# Fitting a nanobody to an acidic site on a Cytophagales ATPase

The site on this target, an ATPase from Cytophagales (possibly a single domain of it), posed a mixed chemical problem. A helix offered aliphatic side chains alongside a glutamine, while the neighbouring loops carried several carboxylates and a lysine. A binder had to cover the greasy surface without stripping water from polar groups that it could not pair.

Target sequence: MENTYPTIVAAVTGIISKNKGVKRSAILVKDNLKELGLDQLDVVDLILAVEKKYHITIPDEVPVETVTDLARFVYTHAAA

Starting nanobody: QVQLVESGGGLVQAGGSLRLSCAASGSISGIFSMGWYRQAPGKQRELVAAIFASGNTDYADSVKGRFTISRDNAKNTVYLQMNSLKPGDTAVYYCNLVIRRRGSADVYWGQGTQVTVSS

Predicted structure:
Amino acid sequence: MENTYPTIVAAVTGIISKNKGVKRSAILVKDNLKELGLDQLDVVDLILAVEKKYHITIPDEVPVETVTDLARFVYTHAAA
Amino acid sequence: QVQLVESGGGLVQAGGSLRLSCAASGSISGIFSMGWYRQAPGKQRELVAAIFASGNTDYADSVKGRFTISRDNAKNTVYLQMNSLKPGDTAVYYCNLVIRRRGSADVYWGQGTQVTVSS
Repeated sequence: MENTYPTIVAAVTGIISKNKGVKRSAILVKDNLKELGLDQLDVVDLILAVEKKYHITIPDEVPVETVTDLARFVYTHAAA
Repeated sequence: QVQLVESGGGLVQAGGSLRLSCAASGSISGIFSMGWYRQAPGKQRELVAAIFASGNTDYADSVKGRFTISRDNAKNTVYLQMNSLKPGDTAVYYCNLVIRRRGSADVYWGQGTQVTVSS
């Protein structure tokens, strides 16, 4: 499976859907993690899951407010 | 080890103000976020405000414009300025600290401080 941007978005969306029970269709409409019902602790869990999946480190100073923020970071930093 | 010490809670009349403080002590590195949660009787605990290492902040919709979170990095202390308090703000307020390490996170909670807003 290649690490294309759409594939990364799908993976992040899947983690959110599984962990918070948010429907994938709602995630496609609301990119903002707070608006999807994720609190600060949910965001940490999401970051850890993404780091494990893609074998990357996301520095604490990187803002993660949206699915796009996270997917863009992964796309530019994960090995192809 | 990390300990969180909260202060500033109490009884206040509606329309009044309180300032909560939470000091983190111990060997502290890699702070991802500090923040405040609250829980009223019979309700689920909810995020009130958080401040992240990125500098970004997050507020519950019900407190936007009335509450301000800030952090003193030199003291590892987070503050919550609560203005225009309403009876619906009555709750136990808990300080929260998240420290990230490689592949994991440690989450710390204070013991809680009661805020009571009388009408």

All structures and effects on binding were computed rather than measured, with each outcome reflecting how a predictive model judged the interface. Residues are numbered sequentially along each chain, not by an antibody scheme. Every mutation was made in the nanobody, on the current lead, which was initially the starting design.

## Trial 1: Ser33 to Asp

Ser33, in CDR1, lay against target Gln40 and hydrogen-bonded to it. Its mutation to Asp was predicted to diminish binding sharply, and no reliable bound arrangement emerged. A larger, charged group was probably hard to bury beside the glutamine on an already acidic surface.

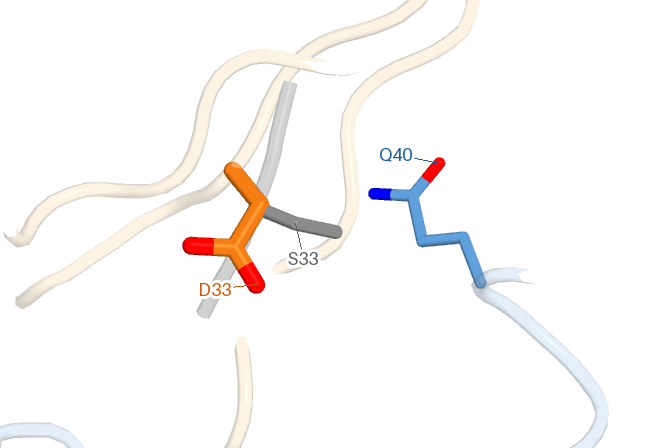
Ser33 to Asp beside target Gln40, with the old side chain in gray, the new one in orange and target residues in blue. Dashes in these pictures mark polar contacts in a single prediction; the discussion ignores those that don't recur across predictions.

## Trial 2: Arg100 to Tyr, Ser104 to Phe, Val107 to Arg

In CDR3, Arg100 formed salt bridges with target Glu51 and Asp60 and a hydrogen bond to the backbone of target Ile58. Ser104 grazed target Leu48, and Val107 rested on target Leu41. Together, the mutations were predicted to be strongly deleterious, and the nanobody's placement became uncertain. Losing the salt bridges or putting a charge beside leucine could have been responsible, but neither was isolated.

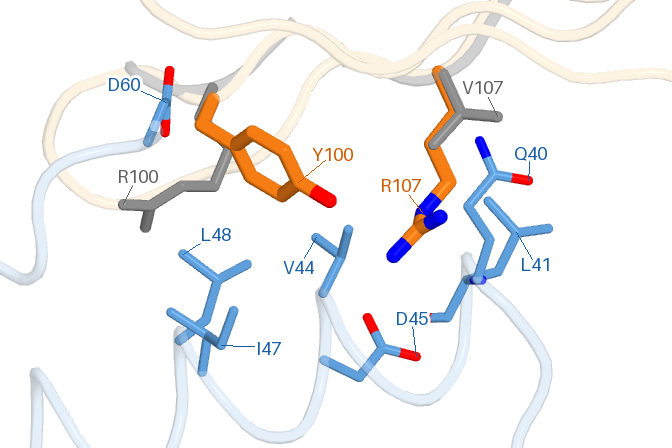
Arg100 to Tyr and Val107 to Arg, overlaid on the earlier pose near target Leu41, Val44, Leu48 and Asp60.

## Trial 3: Asn96 to His

Asn96, in CDR3, hydrogen-bonded to target Gln40. A large loss of binding was predicted for His, with no dependable model of the complex. Histidine can also form hydrogen bonds, but its bulkier ring may not have matched the amide's geometry.

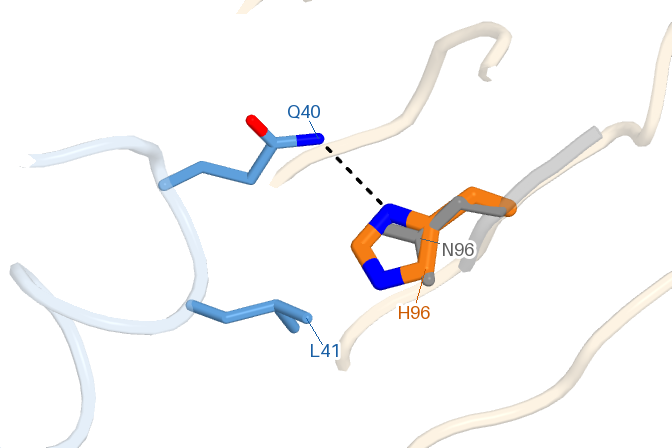
Asn96 to His near target Gln40 and Leu41.

## Trial 4: Asp58 to Glu

Asp58 of CDR2 sat against target Lys34 in a salt bridge. Lengthening it to Glu was predicted to be neutral, and the mutation was not kept. Glu58 only brushed the lysine, suggesting that this salt bridge contributed little.

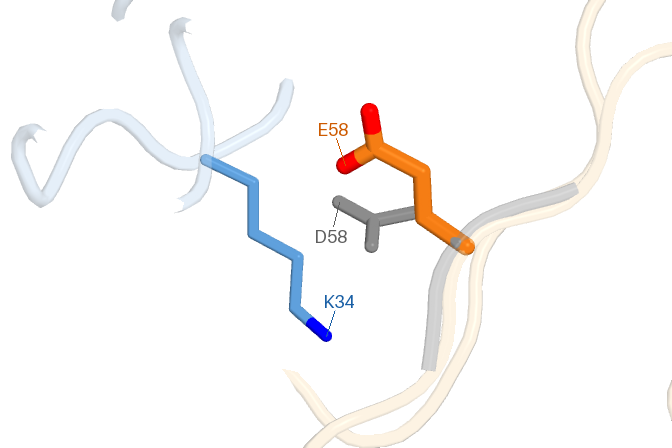
Asp58 to Glu beside target Lys34.

## Trial 5: Gly30 to Tyr

Gly30, in CDR1, made marginal contact with target Asp60. Tyr was predicted to be highly deleterious and yielded no trustworthy contacts to inspect. The rigid aromatic ring may have been difficult to accommodate near the target's acidic loop.

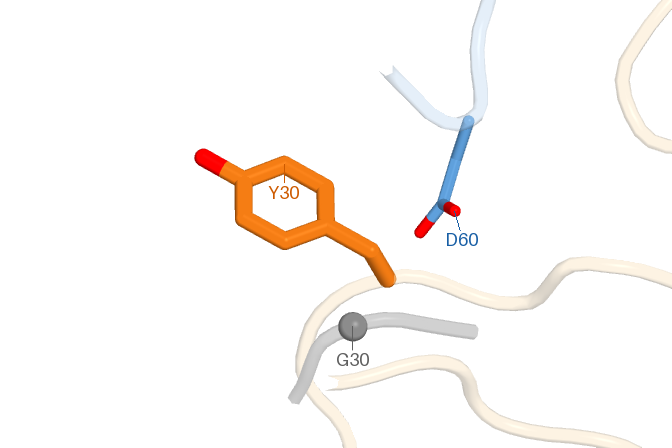
Gly30 to Tyr near target Asp60.

## Trial 6: Phe32 to Ser

Phe32 of CDR1 covered target Val44 and Ile47 and also met target Asp60. With Ser, binding was predicted to diminish greatly, and the complex was poorly defined. A small hydroxyl side chain presumably could not replace the ring over the hydrophobic patch.

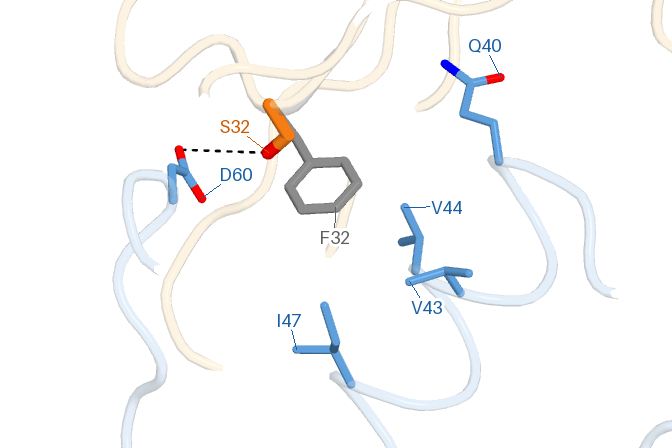
Phe32 to Ser opposite target Val44, Ile47 and Asp60.

## Trial 7: Asn56 to Thr, Asp58 to Asn, Ser104 to Tyr

In CDR2, Asn56 hydrogen-bonded to target Glu65 and Asp58 paired with target Lys34, while Ser104 of CDR3 skimmed target Leu48. The combination was predicted to boost binding and became the current lead.

Thr56 and Asn58 lay against the same partners without the hydrogen bond or salt bridge, and Tyr104 still hardly reached the leucine. Nanobody Tyr37 and Ala105 gained packing against target Gln40 and Val44, respectively, while nanobody Tyr59 lost its backbone hydrogen bond to target Lys34. Closer seating on the helix or reduced negative charge may have helped, though no single mutation could be credited.

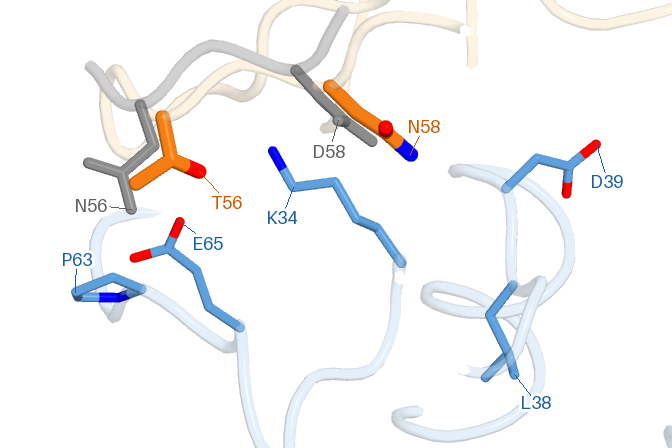
Asp58 to Asn and Asn56 to Thr near target Lys34, Pro63 and Glu65.

## Trial 8: Gly30 to Arg

Gly30 still lay at the fringe of target Asp60. Arg was predicted to leave binding about the same and was not carried forward. It formed a salt bridge against that aspartate, whose backbone also gained a hydrogen bond with the backbone of nanobody Ser54. The cost of ordering and desolvating arginine may have cancelled these gains. Its tolerance suggested that the earlier trouble with Tyr involved shape or chemistry rather than a need for glycine.

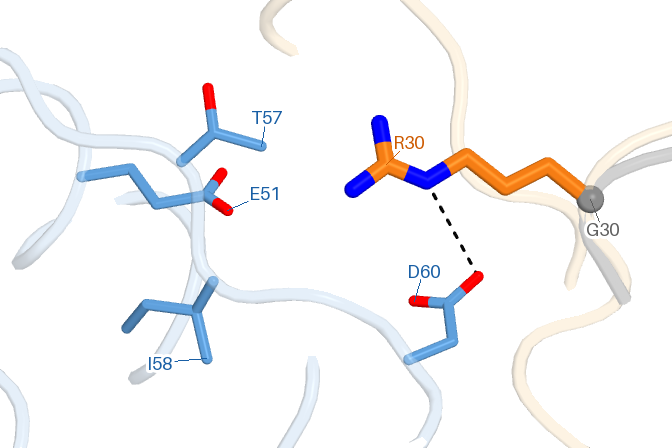
Gly30 to Arg near target Glu51, Thr57, Ile58 and Asp60.

## Trial 9: Tyr104 to Lys

Tyr104, in CDR3, had only glancing contact with target Leu48. The prediction for Lys was neutral, so Tyr stayed. Lys104 was equally peripheral, although nanobody Arg100 now reached that leucine. Position 104 appeared to contribute little directly.

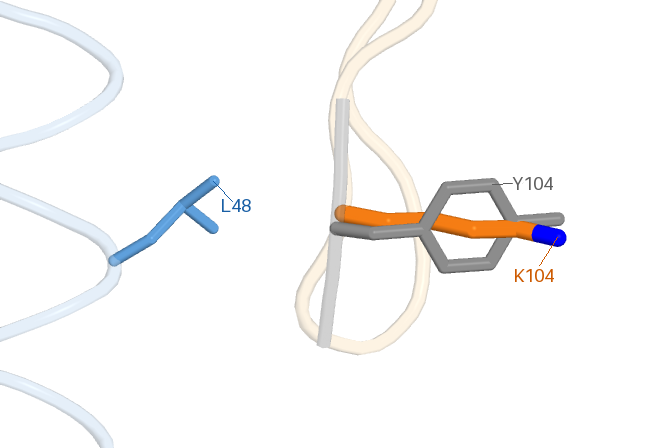
Tyr104 to Lys beside target Leu48.

## Trial 10: Phe32 to Leu, Ala53 to Arg, Ala105 to Trp

Phe32 lay on target Val44 and Ile47, Ala53 of CDR2 on target Asp60, and Ala105 of CDR3 on target Val44. These mutations were predicted to diminish binding severely, leaving no credible docking. Large residues replacing closely packed alanines might have crowded the interface, but losing the phenyl ring could also have explained it.

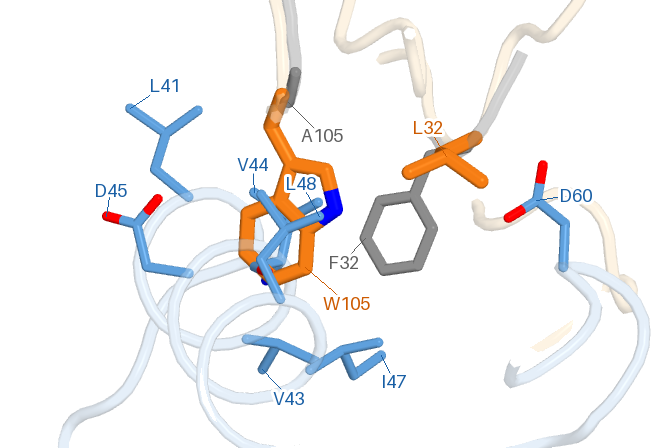
Ala105 to Trp and Phe32 to Leu, overlaid on the earlier pose near target Val44, Ile47 and Leu48.

## Trial 11: Val107 to Ile

Val107 of CDR3 made a hydrophobic contact with target Leu41. No appreciable change in binding was predicted for Ile, and Val was retained. Ile107 met the same leucine, so the extra carbon apparently found little more to cover.

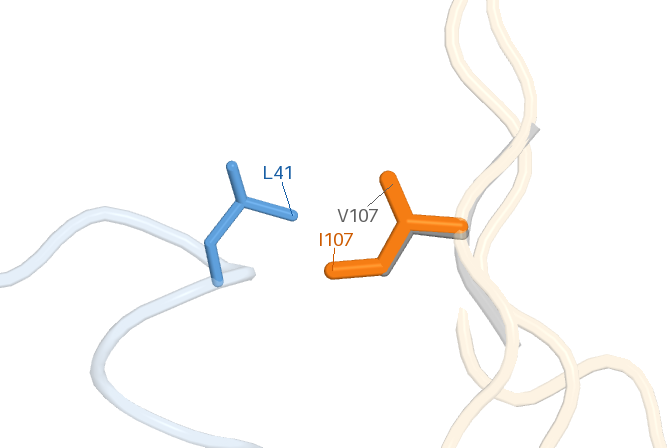
Val107 to Ile beside target Leu41.

## Trial 12: Gly30 to Arg, Phe32 to Tyr, Ala50 to Thr

Gly30 bordered target Asp60, Phe32 covered target Val44 and Ile47, and Ala50 of CDR2 abutted target Gln40. The set was predicted to be very deleterious, and its binding mode was unresolved. Arg30 alone had been neutral, which pointed toward a hydroxyl on the hydrophobic patch or crowding of the glutamine by Thr50, without separating the two.

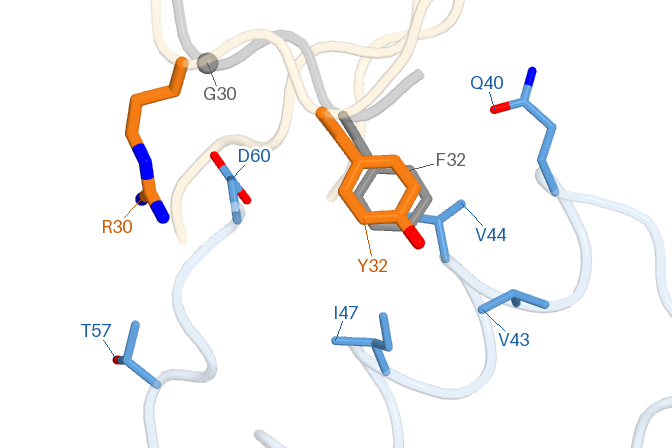
Phe32 to Tyr and Gly30 to Arg near target Val44, Ile47 and Asp60.

## Trial 13: Phe32 to Leu

Here Phe32, over target Val44 and Ile47, was changed to Leu alone. Predicted binding diminished steeply, and the nanobody could not be placed reliably. This mutation was therefore enough to produce a loss like that in trial 10. Hydrophobicity alone seemed insufficient, and the ring's reach and flat face probably mattered.

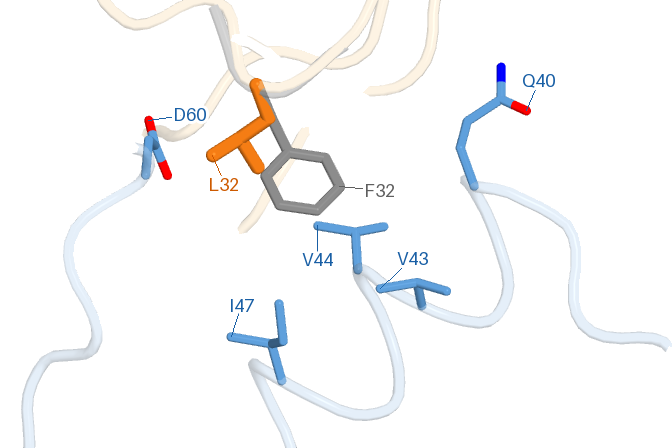
Phe32 to Leu, overlaid on the earlier pose near target Val44, Ile47 and Asp60.

## Trial 14: Phe52 to Asn

Phe52, in CDR2, leaned on target Gln40. Asn was predicted to be deleterious and was dropped. It scarcely reached the glutamine, and a new hydrogen bond between nanobody Thr56 and target Glu65 apparently did not make up for the missing aromatic cover.

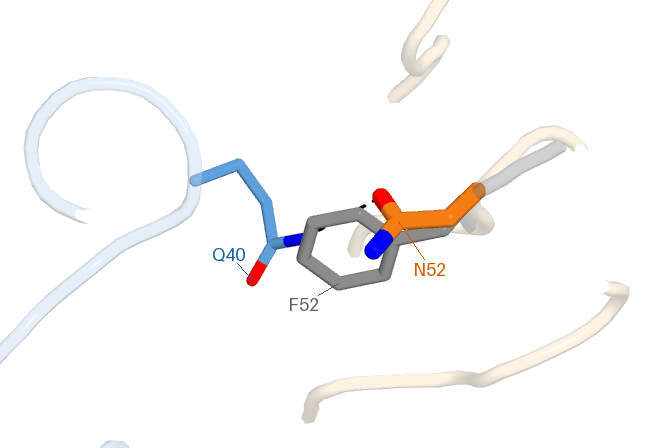
Phe52 to Asn beside target Gln40.

## Trial 15: Ser54 to Lys

Ser54 of CDR2 nestled against target Glu61 and Pro63. Lys was predicted to diminish binding greatly. It only grazed target Val62, while nanobody Ala53 and Thr56 lost their packing against target Asp60 and Glu65. Despite its complementary charge, the long side chain probably pushed the loops apart.

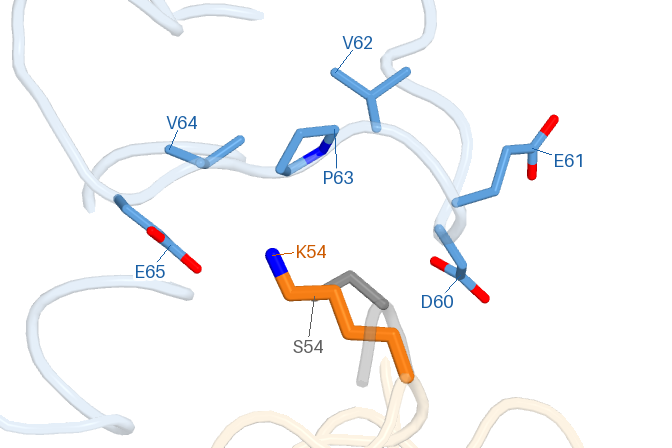
Ser54 to Lys along the target loop from Asp60 to Glu65.

## Trial 16: Phe52 to Ser

The ring of Phe52 still flanked target Gln40. Ser was predicted to be strongly deleterious, with no well-defined complex. Together with the milder loss for Asn, this suggested that the penalty grew as the side chain covering the glutamine shrank.

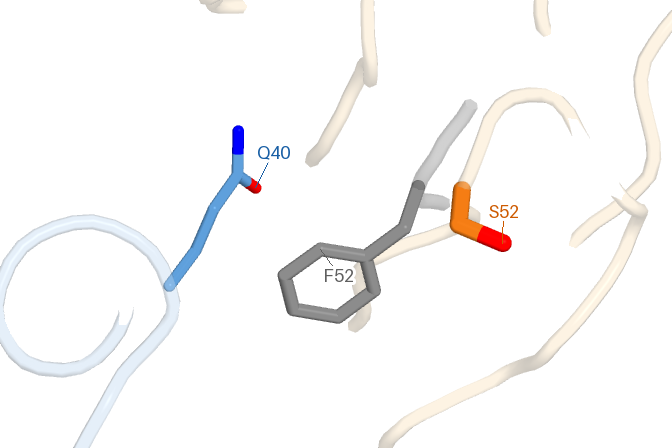
Phe52 to Ser beside target Gln40.

## Trial 17: Met34 to Ser

Nanobody Met34, in CDR1, had no consistent contact with the target. Ser was predicted to be beneficial and entered the current lead.

Ser34 just brushed target Gln40, and nanobody Phe32 regained contact with target Asp60. Nanobody Tyr37 lost its hydrogen bond to target Asp39 and its packing against target Gln40, while nanobody Arg100 came off target Val44. These contacts did not explain the gain. This position usually faces the nanobody core, so a shift in CDR1 was one possibility.

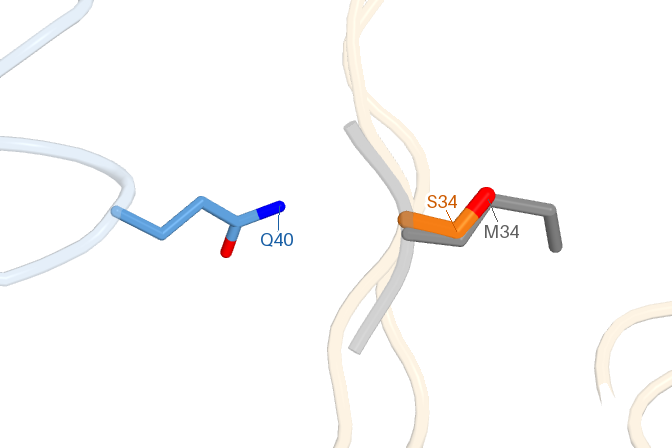
Met34 to Ser near target Gln40.

## Trial 18: Arg100 to Lys

Arg100 of CDR3 bridged target Glu51 and Asp60 and hydrogen-bonded to the backbone of target Ile58. Lys was predicted to boost binding and was kept. It preserved those polar interactions while also lying against target Val44, Ile47 and Leu48, and nanobody Ala105 picked up contact with that valine. The slimmer side chain probably fitted the hydrophobic surface better while still delivering its charge.

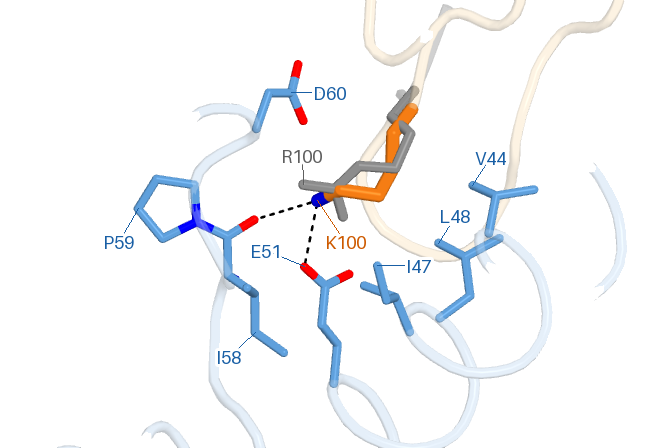
Arg100 to Lys among target Val44, Ile47, Leu48, Glu51, Ile58 and Asp60.

## The resulting design

The best design came from trial 18 and carried Met34 to Ser, Asn56 to Thr, Asp58 to Asn, Arg100 to Lys and Ser104 to Tyr. Together, these were predicted to boost binding greatly over the start, and the interface was modelled with confidence.

Final nanobody: QVQLVESGGGLVQAGGSLRLSCAASGSISGIFSSGWYRQAPGKQRELVAAIFASGTTNYADSVKGRFTISRDNAKNTVYLQMNSLKPGDTAVYYCNLVIKRRGYADVYWGQGTQVTVSS

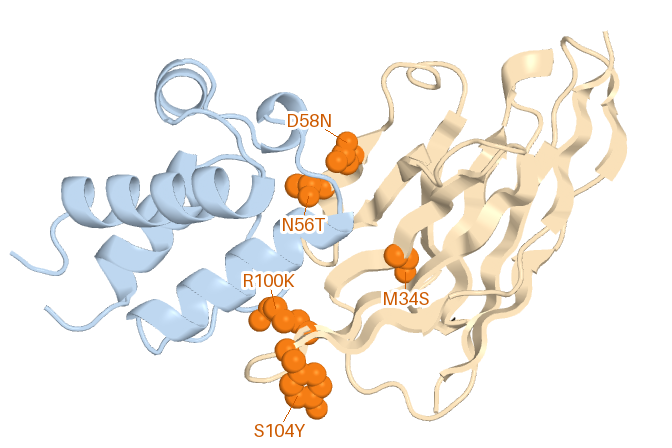
The whole final complex, with the target in pale blue, the nanobody in pale orange and side chains that differ from the start as orange spheres.

## What this target wants from a binder

The predictions favored a snug, uncharged enclosure for target Gln40. Nanobody Ser33, Tyr37 and Asn96 supplied hydrogen bonds, with small Ala50 and aromatic Phe52 as walls. Over target Val44 and Ile47, they favored Phe at nanobody position 32 and Lys at 100, which combined hydrophobic packing with salt bridges to target Glu51 and Asp60.

Elsewhere on the nanobody, Ser was preferred to Lys at 54, against the acidic loop, and to Met at 34. Either Val or Ile served at 107, and position 104 was permissive. Thr56, Asn58 and Tyr104 were favored as a group, with their separate contributions unknown.

The predictions argued against shrinking Phe32 or Phe52, and against Asp at 33, His at 96 or Tyr at 30. Adding positive charge simply because the target was acidic brought no predicted benefit: charge appeared useful only where the side chain carrying it also fitted.